# A helical minibinder against a Caballeronia DUF4142 protein

The starting design is a 79-residue minibinder that lays its first and third helices against a helical face of its target, a DUF4142 domain-containing protein from Caballeronia.

Starting design: SMRDIIEEMKRYRGAIAELGEIAPDNPELSRDAEKLYRDAEAFIRKLKVAPPSARAESLKEYRAFMLKFIAFLDKEAAQ

Target: MSAPVAQAQGEKLSPIDQQFLQDAGQAGATELAASKLALTHASDRQVREFAQRMIVDHTKLARNLDVLAKRHGITAPPAADSSLIGSLQNLQGAEFDKAYIEKVAVDGHQKAVTLFRNESERGNDTALKAAAAKALPVIGHHYEIAQQLAKARAAS

Predicted starting complex, target first:
Amino acid sequence: MSAPVAQAQGEKLSPIDQQFLQDAGQAGATELAASKLALTHASDRQVREFAQRMIVDHTKLARNLDVLAKRHGITAPPAADSSLIGSLQNLQGAEFDKAYIEKVAVDGHQKAVTLFRNESERGNDTALKAAAAKALPVIGHHYEIAQQLAKARAAS
Amino acid sequence: SMRDIIEEMKRYRGAIAELGEIAPDNPELSRDAEKLYRDAEAFIRKLKVAPPSARAESLKEYRAFMLKFIAFLDKEAAQ
Repeated sequence: MSAPVAQAQGEKLSPIDQQFLQDAGQAGATELAASKLALTHASDRQVREFAQRMIVDHTKLARNLDVLAKRHGITAPPAADSSLIGSLQNLQGAEFDKAYIEKVAVDGHQKAVTLFRNESERGNDTALKAAAAKALPVIGHHYEIAQQLAKARAAS
Repeated sequence: SMRDIIEEMKRYRGAIAELGEIAPDNPELSRDAEKLYRDAEAFIRKLKVAPPSARAESLKEYRAFMLKFIAFLDKEAAQ
């Protein structure tokens, strides 16, 4: 057996850091998959506009987190919430718009704010904490837009 | 409206540019992004001079472009 199979003995992720990578990875993958569906399934122009922004911003975030995960030997790509994506895939038009706004845009970002804040405040790995803290303003802005999108549709 | 399609295409063009800036060190993906960006530019120019009678064809081309963008995202994610 050659030396390349030896496990790296460097910095260890705390349980909070490990859970963050798992949950942030799934949240980001879910956001990307759902937003790609919105490009073909949504009827509301503002929903498609939101989805285009989500694709860009969450791709950037996923890349940053992937670099950090790989430094710790975590190479498996994150998986989206297949149950949620499956339910959205069966919807079209106004039904898709409503479900996407409620479950992905609003609920998903509310949970993401909590998740990233917890890592930034309670994580151990300095690079992950910094990445989480840096992402929070962007995720917070997404949440604000999502809430306004939900409010606009409720008023109509 | 044709205006709505043009604005959505401008957003795709911007998204492709931003994604190209963070693309991994992968020459094939970089070339794909550059081509997709140029395709978006060409389509926007075509839309700006398209007559109203071309709306149905423009929507068809828009959908085809959107599917190419999604395919690019799927290829990028597989890296």

In the middle, the binder's Tyr12, Met66, Phe69 and Ile70 gather around target Leu39, while binder Leu19 and Ile22 rest on target Thr59. Charges line the edges: the binder's Glu8, Arg11, Glu18, Asp74 and Glu76 pair with the target's Arg48, Glu49, Lys60, Lys36 and Arg63, respectively. All structures and binding effects here are computed, and none has been checked by experiment.

## Round 1: glutamate 8 to arginine, arginine 11 to proline

Changing glutamate 8 to arginine and arginine 11 to proline seems to diminish predicted affinity sharply. Position 8 trades its salt bridge with target Arg48 for one with Glu49, and Pro11 abandons target Glu49 and Gln52. Proline probably also strains the helix, though the two effects cannot be separated. The starting design stays.

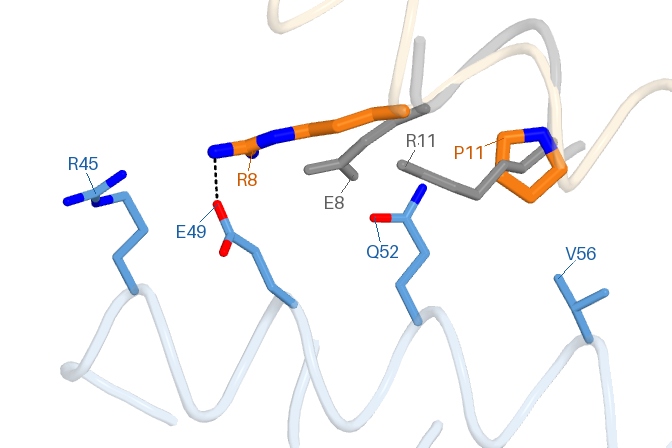
Glutamate 8 to arginine and arginine 11 to proline, with the old binder overlaid on the new pose, old side chains gray, new ones orange, and target Arg45, Glu49, Gln52 and Val56 blue. Only one of the repeated predictions is pictured each time, with dashes for its possible hydrogen bonds; the description keeps to bonds found in a majority of the models.

## Round 2: arginine 11 to serine, tyrosine 62 to lysine

In the modeled complex, the variant with arginine 11 to serine and tyrosine 62 to lysine binds far more favorably than the starting design. Arg11 paired with target Glu49 but also sat near the positive Arg45. Ser11 still touches Glu49 and hydrogen-bonds to target Gln52, plausibly relieving repulsion and crowding. Lys62 brings its own positive charge near target Arg48, so its contribution is unclear. Both mutations carry forward.

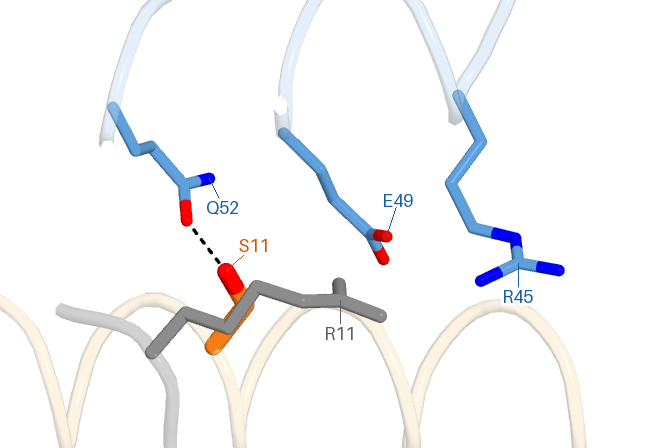
Arginine 11 to serine, beside target Arg45, Glu49 and Gln52.

## Round 3: leucine 73 to glycine, glutamate 76 to serine

With leucine 73 to glycine and glutamate 76 to serine, the binder is expected to bind about as avidly as the best design so far. Packing against target Lys36 and Ile55 disappears, as does the salt bridge to Arg63. Binder Asp4 and Glu18 pick up bridges to target Arg45 and Lys60, which may compensate. Neither mutation is kept.

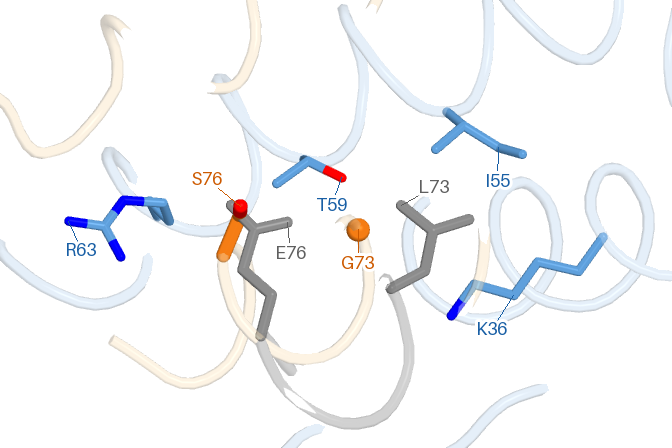
Leucine 73 to glycine and glutamate 76 to serine, with target Lys36, Ile55, Thr59 and Arg63.

## Round 4: isoleucine 22 to glutamine, lysine 62 to tryptophan

With isoleucine 22 to glutamine and lysine 62 to tryptophan, computed affinity moves downward. Gln22 reaches the backbone of target Val56 but gives up a backbone hydrogen bond with Arg63, and binder Ser11 leaves target Glu49. Trp62 replaces a repulsion with packing against target Arg48, so I tentatively suspect the lost isoleucine. Both are dropped.

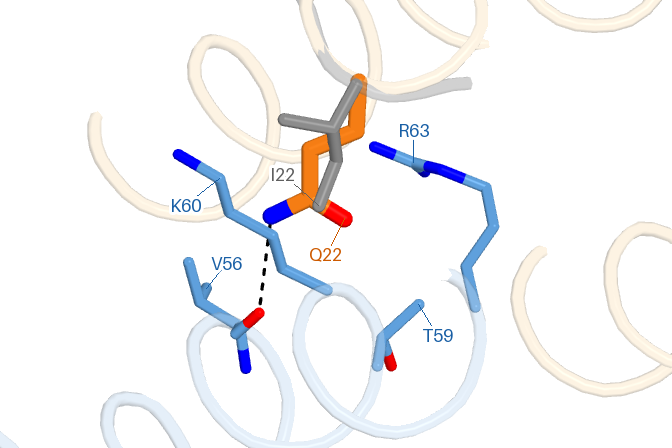
Isoleucine 22 to glutamine, among target Val56, Thr59, Lys60 and Arg63.

## Round 5: glutamate 7 to arginine, isoleucine 70 to threonine

Built from the best design so far, the variant with glutamate 7 to arginine and isoleucine 70 to threonine is predicted to be much the weaker binder. Arg7 bridges to target Glu49 while approaching Arg45, much as Arg11 once did. The smaller, polar Thr70 only grazes target Leu39. Either change could be costly, and neither stays.

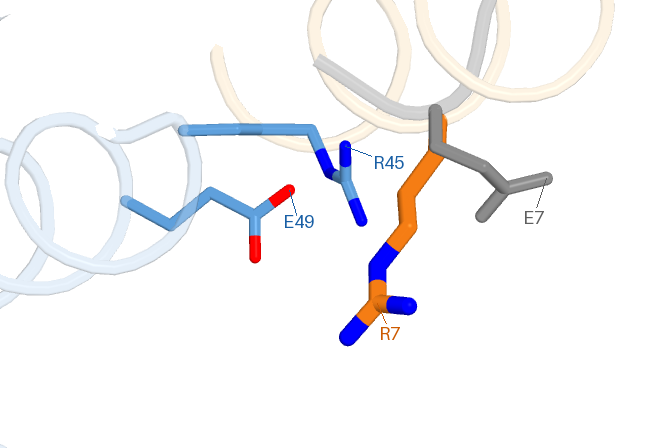
Glutamate 7 to arginine, near target Arg45 and Glu49.

## Round 6: methionine 66 to valine

After methionine 66 to valine, the modeled interface is plausibly more stable. Valine lets go of target Thr40 but holds Leu39, and binder Tyr12 regains the contact with Leu39 that it lost in round 2. A compact hydrophobic side chain may let its neighbors close around that leucine. Val66 carries forward.

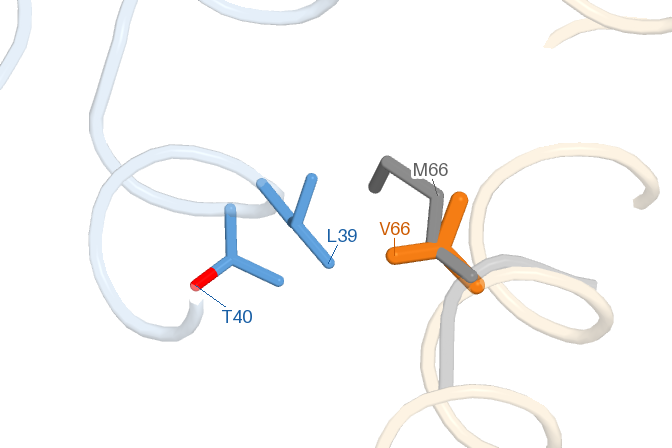
Methionine 66 to valine, beside target Leu39 and Thr40.

## Round 7: glutamate 8 to glutamine, glutamate 18 to aspartate

Mutating glutamate 8 to glutamine and glutamate 18 to aspartate appears to cut predicted affinity severely. Neutral Gln8 loses the salt bridge to target Arg48, and the shorter Asp18 loses the one Glu18 now makes with target Arg53. Binder Ser11 also disengages. Charge and reach may both matter along this helix, and the glutamates stay.

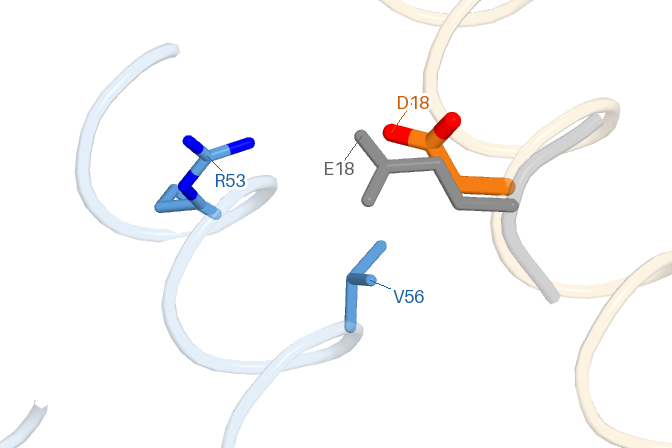
Glutamate 18 to aspartate, with target Arg53 and Val56.

## Round 8: alanine 23 to valine

In the computed complex, the alanine 23 to valine variant binds about as favorably as the best design so far. Either side chain merely brushes target Arg63, so the added bulk apparently finds nothing to grip. Alanine is retained.

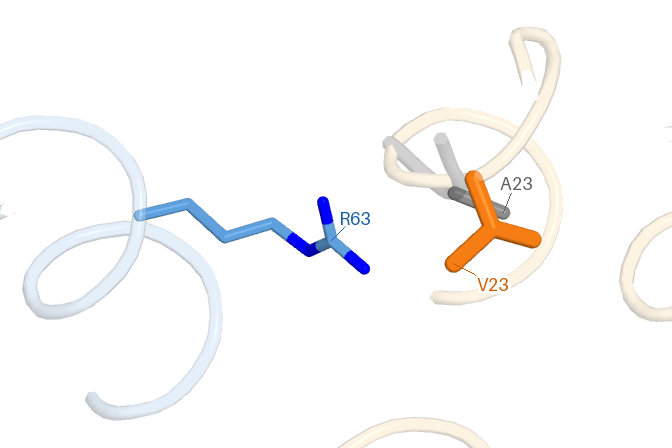
Alanine 23 to valine, near target Arg63.

## Round 9: serine 11 to threonine, alanine 23 to valine

The binder with serine 11 to threonine and alanine 23 to valine should, by prediction, bind about as avidly as the best design so far. Threonine also has a hydroxyl, and it preserves the hydrogen bond to target Gln52 and the contact with Glu49. Val23 remains peripheral. The pair is not adopted.

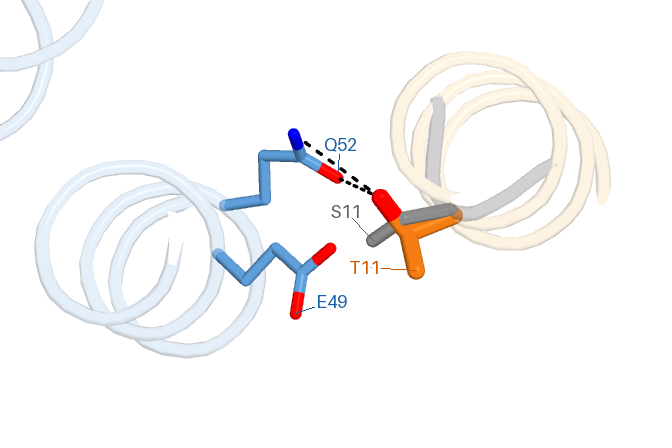
Serine 11 to threonine, beside target Glu49 and Gln52.

## Round 10: tyrosine 12 to serine, isoleucine 22 to glutamate

With tyrosine 12 to serine and isoleucine 22 to glutamate, predicted affinity falls. Ser12 hydrogen-bonds to target Gln52 but cannot cover Leu39 as the ring did. Glu22 stays against target Lys60 yet loses Thr59 and forms no salt bridge. Reduced nonpolar packing at either site could explain the decline, and both mutations are discarded.

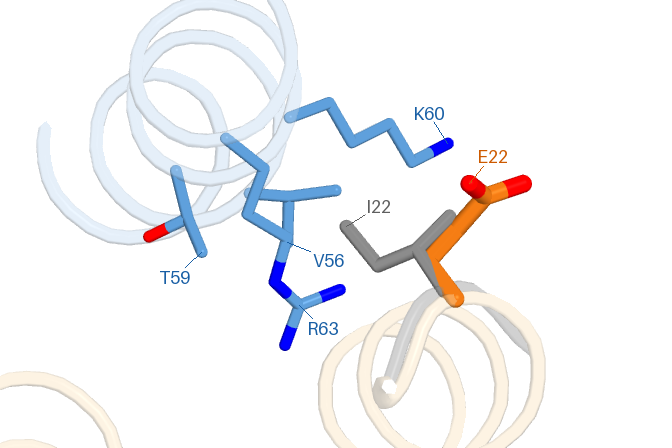
Isoleucine 22 to glutamate, among target Val56, Thr59, Lys60 and Arg63.

## Round 11: leucine 19 to histidine, isoleucine 22 to glutamate

Adding leucine 19 to histidine and isoleucine 22 to glutamate to the best design so far gives a much weaker predicted binder. His19 keeps target Thr59 but loses Val56, Glu22 again loses Thr59, and binder Ser11 parts from target Glu49 and Gln52. That distant loss suggests the more polar pair seats the whole first helix poorly. Neither is kept.

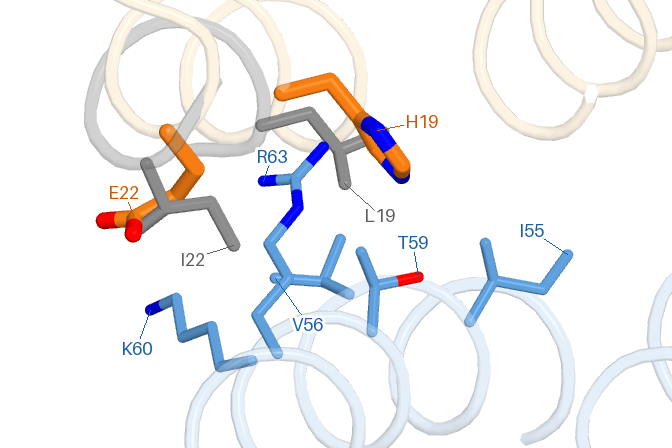
Leucine 19 to histidine and isoleucine 22 to glutamate, with target Ile55, Val56, Thr59, Lys60 and Arg63.

## Round 12: alanine 23 to valine, proline 24 to lysine

After alanine 23 to valine and proline 24 to lysine, the computed interface is plausibly more stable. Lys24 makes no lasting contact, but binder Asp25 gains a salt bridge to target Arg63 as Ile22 loses its backbone hydrogen bond there. Since Val23 alone was neutral, replacing the proline seems to make the difference, perhaps by letting the loop relax. Both mutations carry forward.

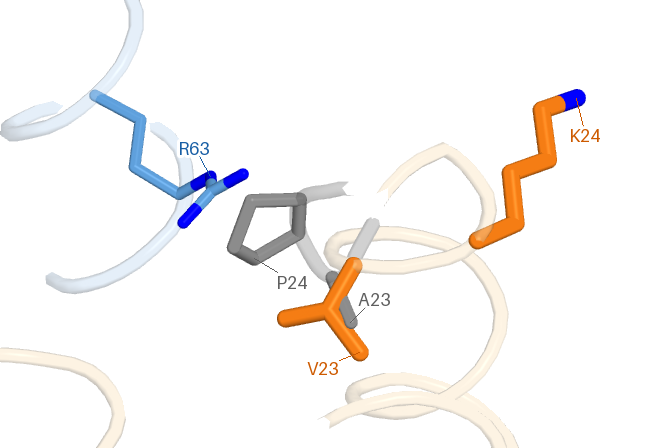
Alanine 23 to valine and proline 24 to lysine, near target Arg63.

## Round 13: serine 11 to aspartate, aspartate 74 to tyrosine

Changing serine 11 to aspartate and aspartate 74 to tyrosine seems to reduce modeled affinity drastically. The variant cannot be placed reliably on the target, so only the old contacts offer clues. Asp11 would put a negative charge beside target Glu49, and Tyr74 would forfeit the salt bridge to target Lys36. Both are dropped.

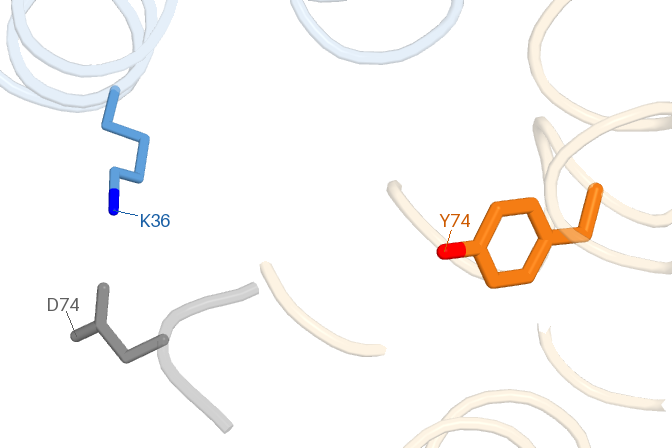
Aspartate 74 to tyrosine near target Lys36, with the variant overlaid on the earlier design's pose.

## Round 14: aspartate 25 to alanine, leucine 73 to lysine

As modeled, the variant with aspartate 25 to alanine and leucine 73 to lysine binds far less favorably than the best design so far. Its position on the target is uncertain. Ala25 cannot bridge to target Arg63, and Lys73 would bring a positive charge against target Lys36 and the nonpolar Ile55, which may be harder to accommodate than the earlier glycine. Neither stays.

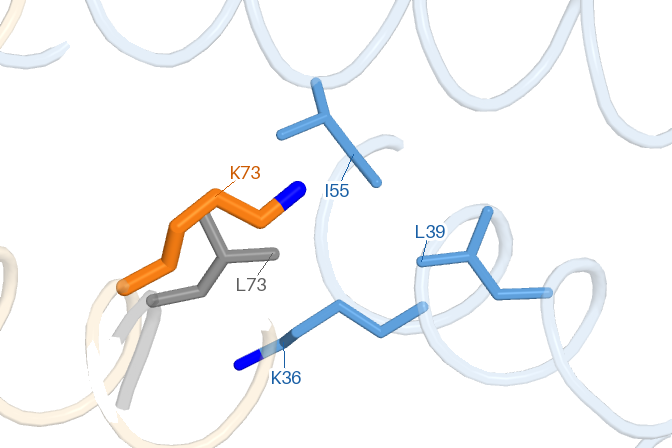
Leucine 73 to lysine near target Lys36, Leu39 and Ile55, with the variant overlaid on the earlier design's pose.

## Round 15: glutamate 76 to methionine

With glutamate 76 to methionine, the binder is expected to bind about as avidly as the best design so far. Met76 only skims target Thr59 and Arg63, and the bridges to Arg63 from binder positions 76 and 25 vanish. They look dispensable, which casts suspicion on Lys73 in round 14 and means the Asp25 bridge may not explain round 12. Glu76 remains.

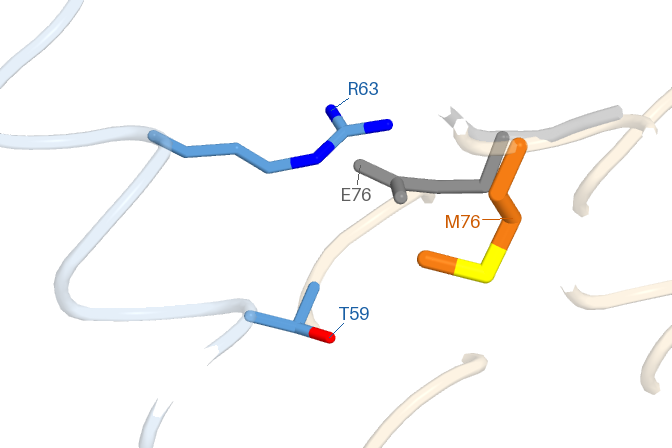
Glutamate 76 to methionine, near target Thr59 and Arg63.

## Round 16: serine 11 to threonine

With serine 11 to threonine alone, predicted affinity hardly moves. The contact with target Glu49 and the hydrogen bond to Gln52 persist, suggesting that the extra methyl group fits but adds little. Serine stays.

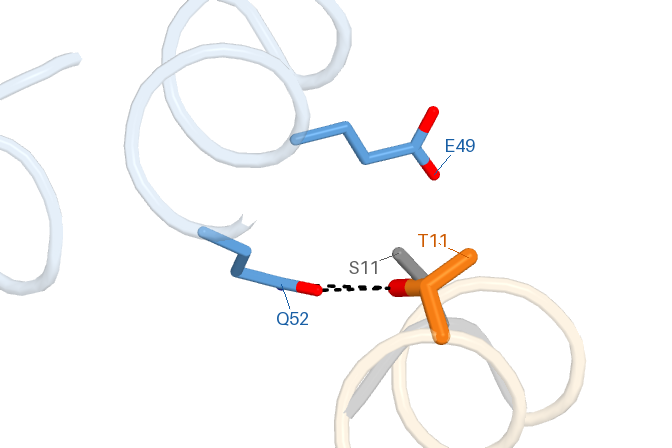
Serine 11 to threonine, with target Glu49 and Gln52.

## Round 17: aspartate 4 to glutamate, leucine 73 to serine

Built from the best design so far, the variant with aspartate 4 to glutamate and leucine 73 to serine is predicted to be neither stronger nor weaker. Position 4 still scarcely reaches target Arg45. Ser73 loses target Ile55 but hydrogen-bonds to Lys36, which binder Ile70 now also touches, perhaps an even exchange. The pair is set aside.

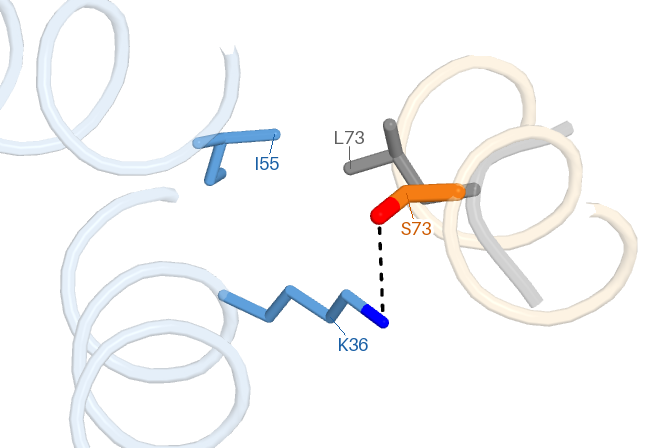
Leucine 73 to serine, beside target Lys36 and Ile55.

## Round 18: tyrosine 12 to leucine, phenylalanine 69 to glycine

After tyrosine 12 to leucine and phenylalanine 69 to glycine, the modeled interface is plausibly far less stable. No dependable arrangement of the complex emerges. Both rings covered target Leu39, with Tyr12 also against target Gln52 and Phe69 against Ile55. Removing them probably hollows out the center, and glycine may also loosen the third helix. Both rings are retained.

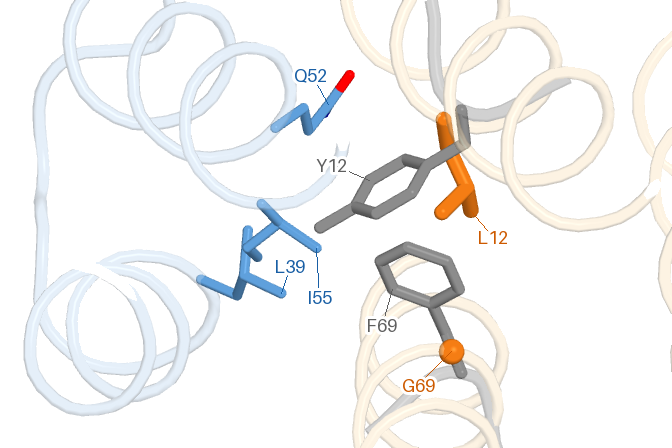
Tyrosine 12 to leucine and phenylalanine 69 to glycine near target Leu39, Gln52 and Ile55, with the variant overlaid on the earlier design's pose.

## What this target wants from a binder

The best design overall comes from round 12 and is predicted to bind far better than the start. It carries arginine 11 to serine, alanine 23 to valine, proline 24 to lysine, tyrosine 62 to lysine and methionine 66 to valine.

Final design: SMRDIIEEMKSYRGAIAELGEIVKDNPELSRDAEKLYRDAEAFIRKLKVAPPSARAESLKEKRAFVLKFIAFLDKEAAQ

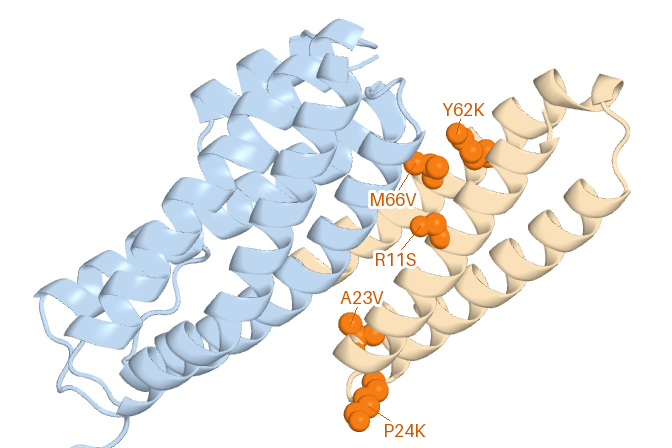
The whole final complex, with the target pale blue, the binder pale orange and side chains that differ from the start as orange spheres.

The predictions favor hydrophobic cover over the target's Leu39, Ile55, Val56 and Thr59. On the binder, that means aromatic rings at 12 and 69, a compact valine at 66, and aliphatic side chains at 19, 70 and neighboring 22. Of these, only Val66 is tested alone, so the rest are inferences from paired mutations.

Around that center, they favor binder glutamates at 8 and 18 facing target Arg48 and Arg53, and probably Asp74 facing target Lys36. Binder position 11 does best with serine or threonine, hydrogen-bonded to target Gln52, and the loop fares better with lysine than proline at 24. Binder positions 4, 23 and 76 look tolerant, and 73 accepts small neutral residues.

The changes to avoid, again judging from pairs, are arginine near target Arg45, proline or aspartate at binder position 11, lysine at 73, and polar or very small replacements within the hydrophobic cover.